User: The target is bacterial acylphosphatase: MKTMHAIVSGRVQGVGFRFFVENKASSLGLKGWVRNLRSGQVEVLATGKQEDLENLRHALGSGPPLSHVADLEVDWDSPPSQDSFHTRPTA
The starting minibinder is: GLTKKDEKELKELEKILKKIEKESKDPKTIAKRQLKVLKKFMKKHKGKTPEAEAQFKRYEKKLKDVIKYGDDDFDPAAFYYFAYEVLSQ

The predicted pose of the binder on its target:
């Protein structure tokens, strides 16, 4: 089990990104959350098997059809989440 | 992926969704109008796959919750992604 923390930059808010992430992460059996940031970015925290996290990472790089992902920052230093995958309030 | 027919349907849907968002910024109003569009889309694509039926129910519930409770974080563009996923199945 590993924990991925990602910051997605670009045209990523107001384009269905959080719903896209929630659906993909849930289908992969990942725990964690997604939220908008007031900076205009989307933040993702996901806990699960390495293979499933890599699948989510690749999906984040593409995004939903209306999005444009300009940058994807990933780190592995975050504490795990035990919660079913969900959307958090904007921070 | 998407057939030419599906792409045309998505373009028409996008126009309808953009008009809804242009005419109101109130999440409840947008969600009410989207629910009407969703019901037509569901009827047209009813029974496509079990995955599509599950996604219909999930998005319908999301819209009904926005109508009932409001949602300051509501992203109406999620409809376009949802429709794209259904048509891709």
């Amino acid at each position: 089990m590993k924990t991925m923390h990602a910051i997605v930059s670009g045209r990523v808010q107001g384009v269905g990104f959080r719903f896209f992430v929630e659906n993909k992460a849930s289908s992969l059996g990942l725990k964690g959350w997604v939220r908008n940031l007031r900076s205009g970015q989307v933040e993702v925290l996901a806990t699960g098997k390495q293979e499933d996290l890599e699948n989510l990472r690749h999906a984040l790089g593409s995004g939903p059809p209306l999005s444009h992902v300009a940058d994807l920052e990933v780190d592995w230093d975050s504490p795990p989440s035990q919660d079913s995958f969900h959307t958090r309030p904007t921070a | 992926g998407l057939t030419k027919k599906d792409e045309k349907e998505l373009k028409e849907l996008e126009k309808i969704l953009k008009k809804i968002e242009k005419e109101s910024k109130d999440p409840k109003t947008i969600a009410k109008r989207q629910l009407k569009v969703l019901k037509k889309f569901m009827k047209k694509h009813k029974g496509k796959t079990p995955e599509a039926e599950a996604q219909f129910k999930r998005y319908e519930k999301k819209l009904k919750d926005v109508i009932k409770y409001g949602d300051d974080d509501f992203d109406p563009a999620a409809f376009y992604y949802f429709a794209y996923e259904v048509l891709s199945q």
All structures and binding outcomes here are predictions from modeled complexes, not measurements.

Will the target be bound less tightly after the binder swap Y80V?

Advisor: No, about equally tightly, the prediction says. Y80, in the binder's fourth helix, rests against the target's loop residues P65 and L66. Valine reaches only L66, but the binder's neighboring Y81 picks up contacts with target N23 and P65, which may compensate. The starting design remains the baseline.

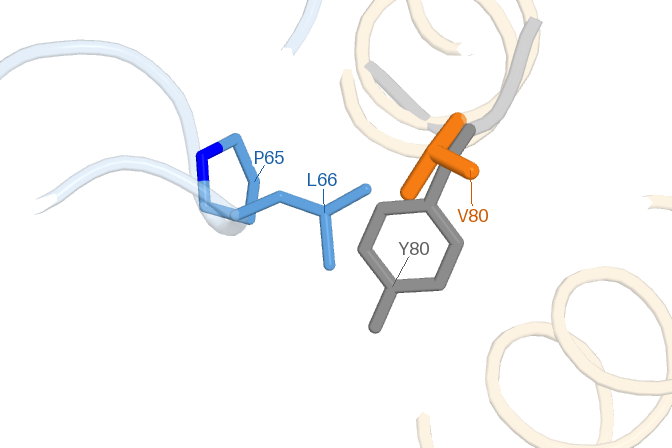
Y80V beside target P65 and L66, with the old side chain gray, the new one orange and the target's residues blue. These views use one predicted model apiece and draw its polar contacts as dashes; some don't hold up in repeat predictions, and the text doesn't count them.

User: So if I introduce Q55V, does binding go down?

Advisor: No, predicted binding goes up sharply. Q55, in the binder's third helix, only grazes target N23, whereas valine settles against target F19. A compact hydrophobic side chain probably suits that aromatic ring, adding to the cover from binder R58, Y59, A78 and Y81. This candidate becomes the baseline.

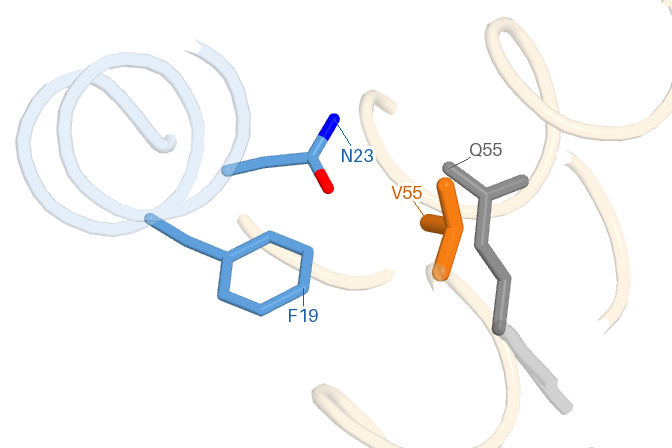
Q55V with target F19 and N23.

User: Is D73P a gain or a loss for binding?

Advisor: A large predicted loss. The binder's loop residue D73 hydrogen-bonds through its backbone to target R18, and also bonds to the backbone and side chain of target T90. With proline, no reliable binding arrangement emerges. Proline has neither a carboxylate nor a backbone NH, and it restricts the loop's shape, any of which could matter.

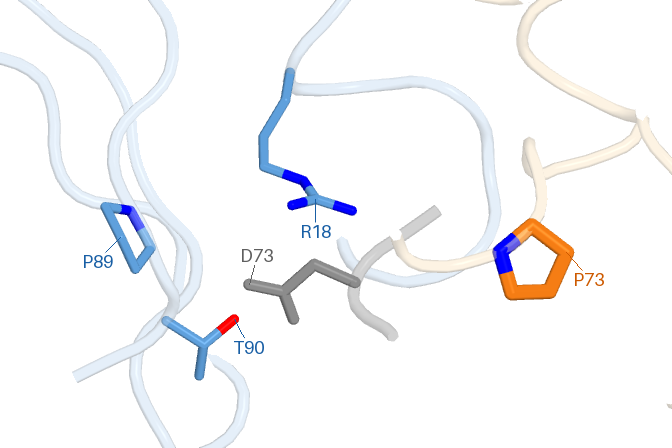
D73P laid onto the baseline's pose, near target R18, P89 and T90.

User: Could Y80W boost the binder's grip on the target?

Advisor: No, it is expected to reduce binding greatly. Tryptophan lies against target P65 and L66 just as tyrosine does. Next door, binder Y81 gains contact with target P65 but loses the hydrogen bond it makes to target N23 in the baseline. The larger ring may be nudging its neighbor out of position.

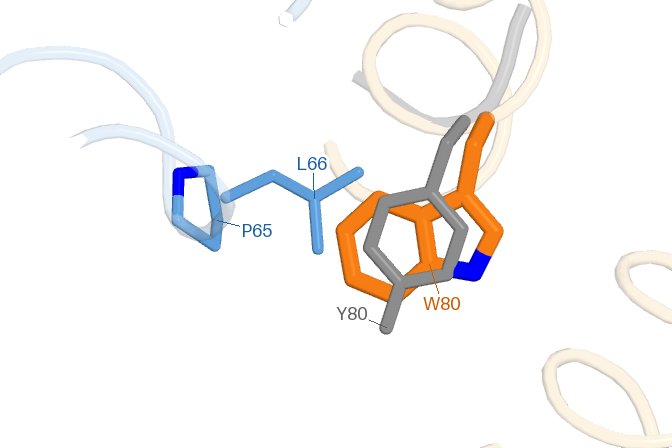
Y80W next to target P65 and L66.

User: Do K62Y and A78W together give better affinity than the baseline has?

Advisor: No, much poorer predicted affinity. In the baseline, binder K62 and A78 both touch target F19, and K62 forms a salt bridge with target E22. This candidate cannot be placed on the target with confidence. Losing the charge or crowding F19 with big rings could be responsible, but the two swaps cannot be judged separately.

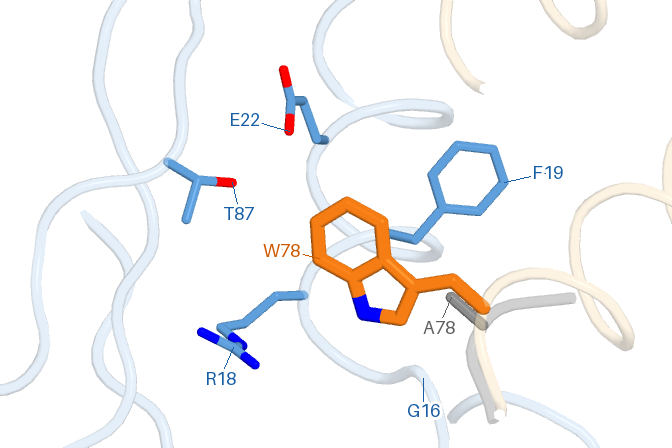
A78W among target G16, R18, F19, E22 and T87.

User: What does D73G do to the strength of the complex?

Advisor: It weakens the modeled complex. Glycine preserves the backbone hydrogen bond to target R18 but gives up the bonds to target T90. That suggests the aspartate side chain helps secure this binder loop, though glycine's extra flexibility may also carry a cost.

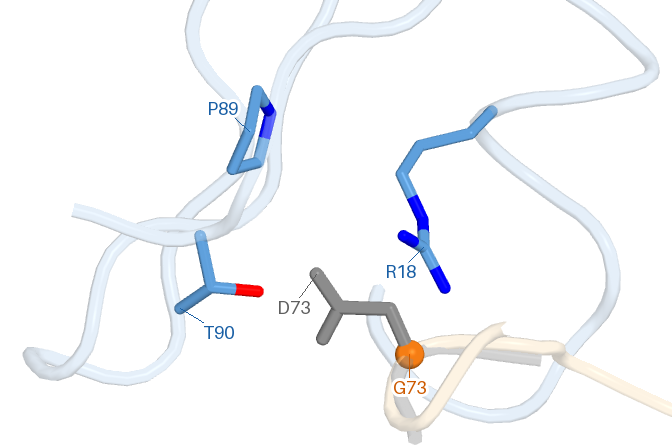
D73G with target R18, P89 and T90.

User: Will the target be bound less tightly after Y59V?

Advisor: Yes, far less tightly in the prediction. Valine still touches target F19 from the third helix, as tyrosine does. However, binder R58 and K62 both lose contact with that ring, and binder D75 loses its hydrogen bond to the backbone of target V15. The tyrosine's bulk seems to support the surrounding interface.

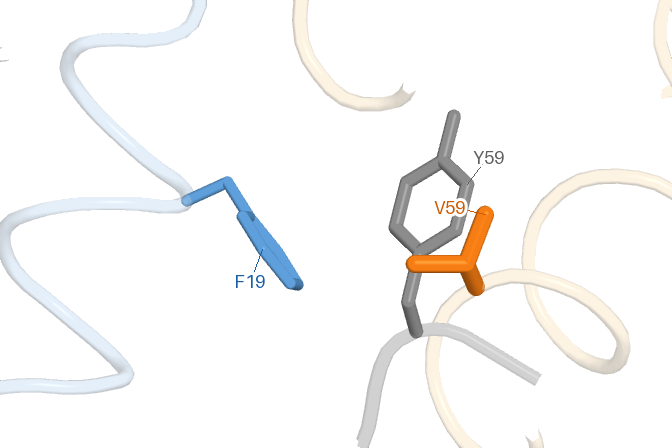
Y59V beside target F19.

User: If I introduce E85K, does binding go down?

Advisor: No, predicted binding holds steady. E85, in the binder's fourth helix, only brushes target N23 and K24, and lysine just skims N23. Such faint contact may explain why reversing the charge matters so little. The baseline keeps E85.

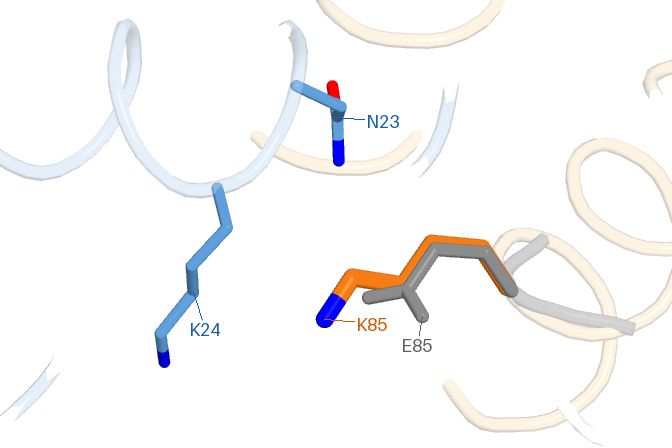
E85K near target N23 and K24.

User: Would you call D73K a gain or a loss?

Advisor: Seemingly a heavy loss, as computed. Lysine retains the backbone hydrogen bond to target R18, bonds to the backbone of target T87 and lies along target T87, R88 and P89. The bonds to target T90 disappear, though, and a positive charge now sits near two target arginines. Those costs plausibly outweigh the added contacts.

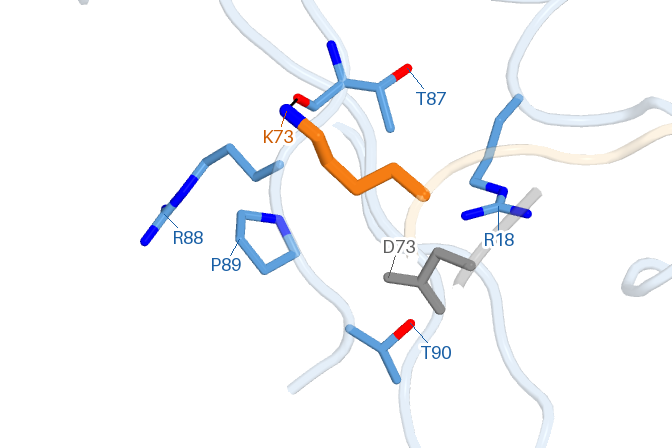
D73K with target R18, T87, R88, P89 and T90.

User: Could E85Y boost binding?

Advisor: No, it is predicted to reduce binding. Tyrosine hardly reaches target N23, and glutamate's light touch on target K24 is gone. Lysine shows the same pattern without a penalty, so the contacts do not explain this decline.

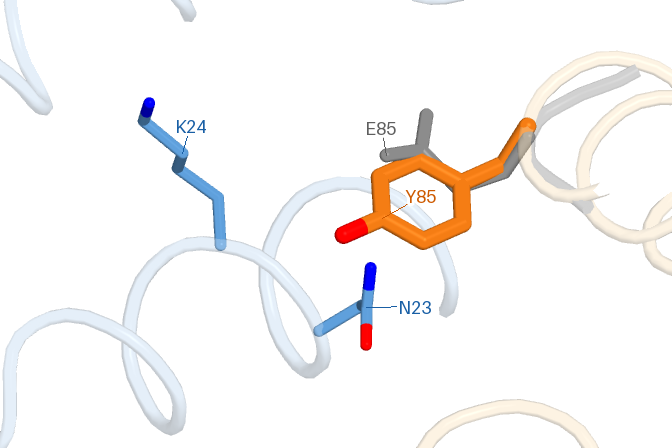
E85Y near target N23 and K24.

User: Does the candidate with R58T and K62W have better affinity than the baseline?

Advisor: No, its computed affinity is much poorer. Threonine keeps R58's contact with target F19 but loses its packing and hydrogen bond with target N23. Tryptophan touches target R18 and F19 but cannot replace K62's salt bridge to target E22.

Elsewhere, binder V55 leaves target F19, binder Y80 leaves target P65 as binder Y81 meets it, and binder D73 trades its bond to the target's T90 backbone for one to N36. The interface appears to shift broadly, and neither swap can be singled out.

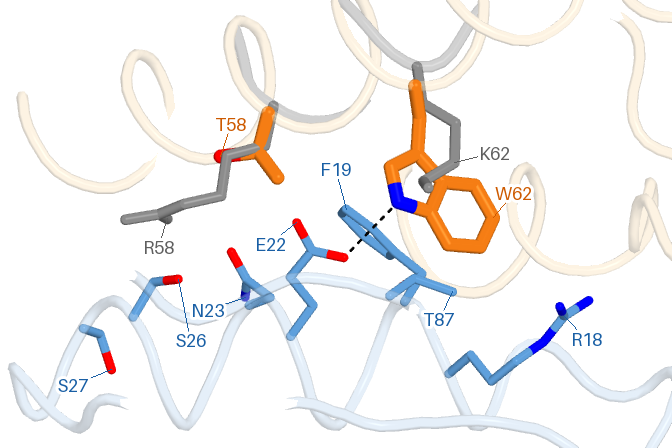
R58T and K62W amid target residues including R18, F19, E22 and N23.

User: What do D73E and F82V together do to the strength of the complex?

Advisor: They strengthen it, according to the prediction. Glutamate keeps aspartate's hydrogen bonds to target R18 and T90, adds a salt bridge with R18 and lies against target P89 and T90, probably thanks to its longer reach. In the fourth helix, valine nestles against target F19, which binder F82 scarcely meets. Binder Y81 also gains contact with target P65, while binder K62 comes away from F19. Either swap or both could supply the benefit, and both join Q55V in the baseline.

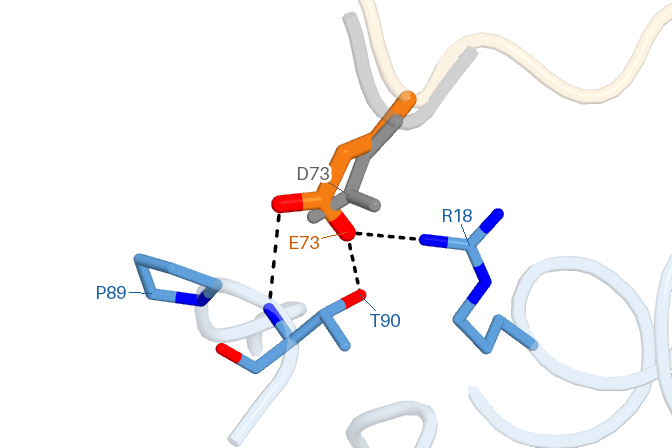
D73E with target R18, P89 and T90.

User: Will the target be bound less tightly after D75N and Y80W?

Advisor: Yes, predicted binding is far weaker. The binder's loop residue D75 sits against target G14 and hydrogen-bonds to the backbone of target V15 and G16, while binder Y80 covers target P65 and L66. The candidate has no dependable modeled placement. A carboxylate should suit backbone NH groups better than asparagine does, but Y80W is already very harmful alone, so the effect of D75N remains uncertain.

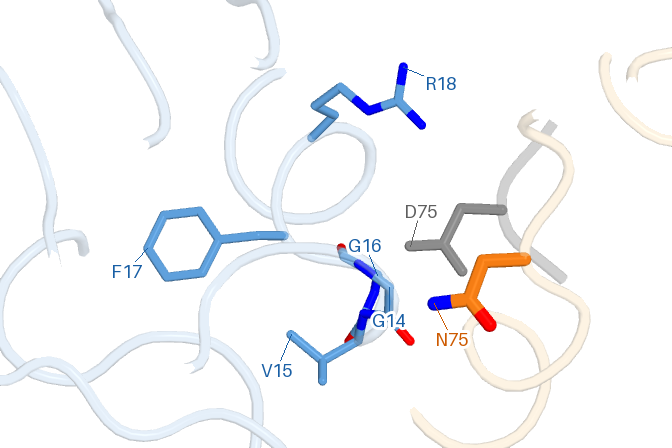
D75N beside target G14, V15, G16, F17 and R18.

User: And if I introduce R58M, does binding drop?

Advisor: No, it holds about level in the prediction. Arginine lies against target F19 and N23 and hydrogen-bonds to N23. Methionine loses that bond but touches both residues, plus target E22. A long side chain that packs well may be enough here. The baseline retains R58.

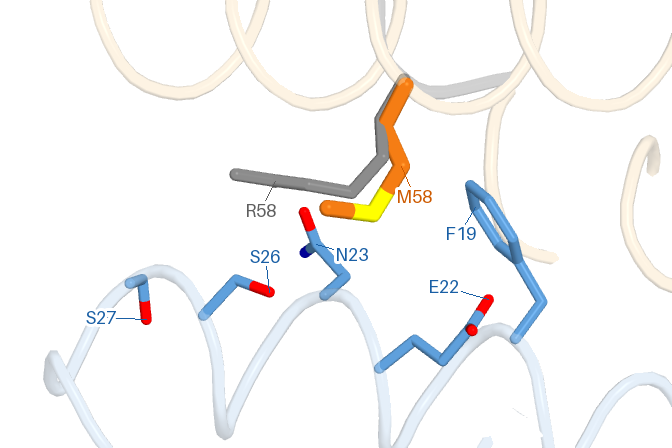
R58M with target F19, E22, N23, S26 and S27.

User: Is the candidate with T29I and A78S a gain or a loss?

Advisor: Seemingly neither; the prediction is a wash. Position 29, in the binder's second helix, makes no consistent target contact with either residue. Serine at 78 touches target F19 as alanine does, presumably because it is nearly as small. Neither swap is carried forward.

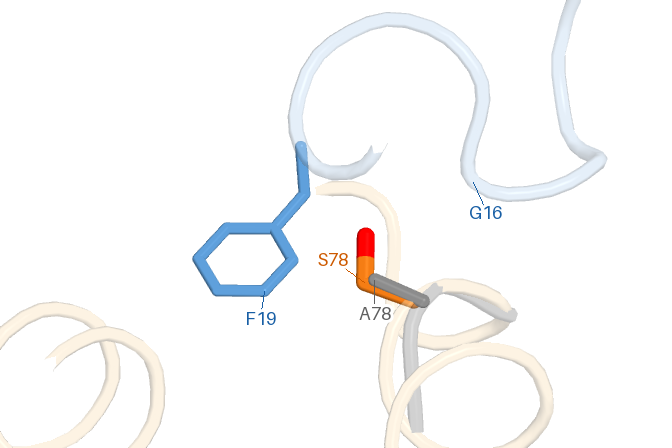
A78S next to target G16 and F19.

User: Could R58I with Y80S boost binding?

Advisor: No, the pair is expected to reduce it severely. Isoleucine stays against target F19 and N23 without arginine's hydrogen bond, and serine touches target L66 but not P65. R58M and Y80V each lose the same contacts harmlessly, so those losses alone are a poor explanation. Isoleucine's branching or serine's small, polar side chain may fit badly, but neither is tested alone.

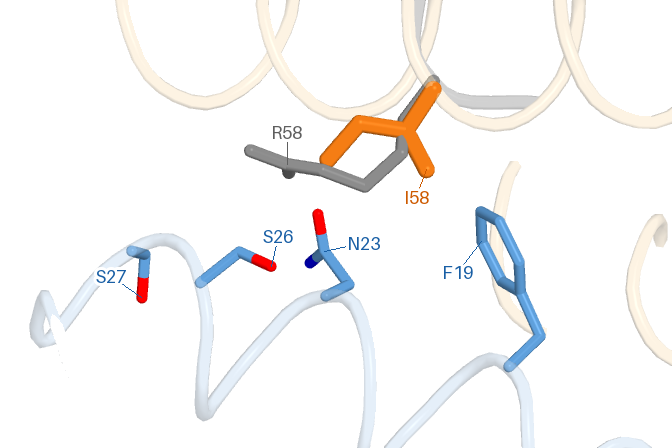
R58I near target F19, N23, S26 and S27.

User: Do A78Y and Y80W give better affinity than the baseline?

Advisor: No, far poorer modeled affinity. Tyrosine at 78 reaches target G16 as well as F19, and tryptophan keeps the contacts with target P65 and L66. Yet binder V55 parts from F19, binder Y81 loses its hydrogen bond to target N23, and binder E85 loses the salt bridge it makes with target K24 in this baseline. Added bulk may pry the helices away, though Y80W alone could account for the drop.

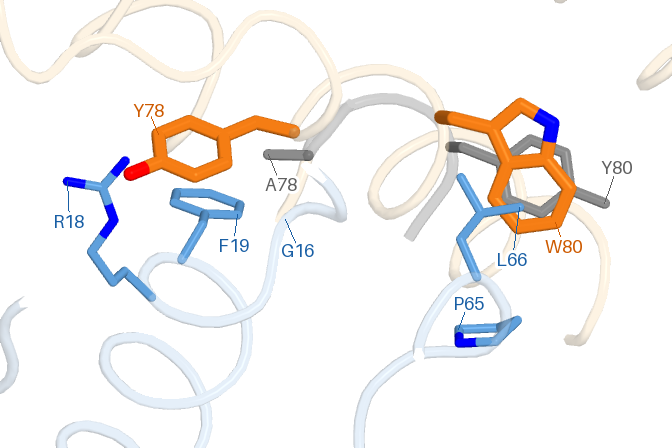
A78Y and Y80W with target G16, R18, F19, P65 and L66.

User: What does V55L do to the strength of the complex?

Advisor: Nothing notable is predicted. Leucine touches target F19 and N23 just as valine does in the baseline, suggesting that either aliphatic side chain serves. The salt bridge between binder E85 and target K24 is lost without evident cost. V55 stays.

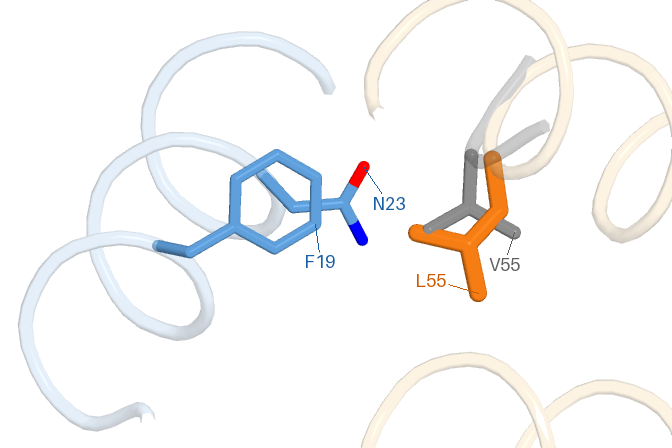
V55L beside target F19 and N23.

User: Which candidate is best overall?

Advisor: The one carrying Q55V, D73E and F82V, which has a confidently modeled interface and is predicted to bind far better than the start.

Its sequence is: GLTKKDEKELKELEKILKKIEKESKDPKTIAKRQLKVLKKFMKKHKGKTPEAEAVFKRYEKKLKDVIKYGDDEFDPAAFYYVAYEVLSQ

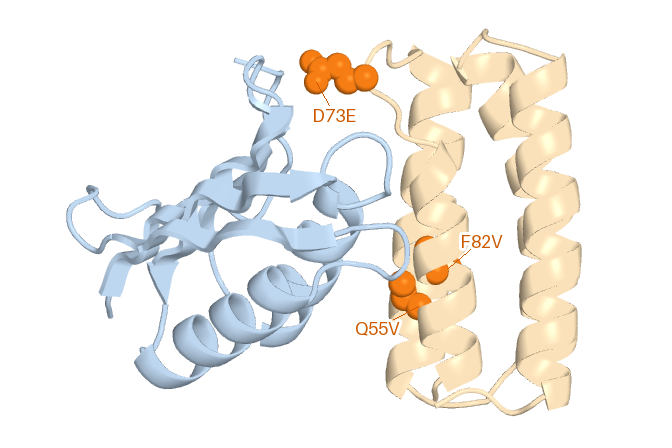
The whole final complex, with the target pale blue, the binder pale orange and the side chains from Q55V, D73E and F82V as orange spheres.

User: What does this target want from a binder?

Advisor: The predictions favor a snug, largely hydrophobic surround for target F19. On the binder, that means valine or leucine at 55, a long arginine or methionine at 58, tyrosine at 59 and a small residue at 78, joined by Y81 and V82. Y81 also reaches target F20, N23, P64 and P65. Binder Y80 and Y84 cover the target's P65 and L66 patch, with valine tolerated at 80.

In the binder's loop, the predictions favor an acid at 73, facing target R18 and T90; the best candidate pairs glutamate there with V82. It also retains D75 against the backbone of target V15 and G16, with binder A77 resting on V15.

They argue against proline, glycine or lysine at 73, valine at 59, tryptophan at 80 and tyrosine at 85. Large aromatics at 62 or 78 also look risky, although that evidence comes only from paired swaps.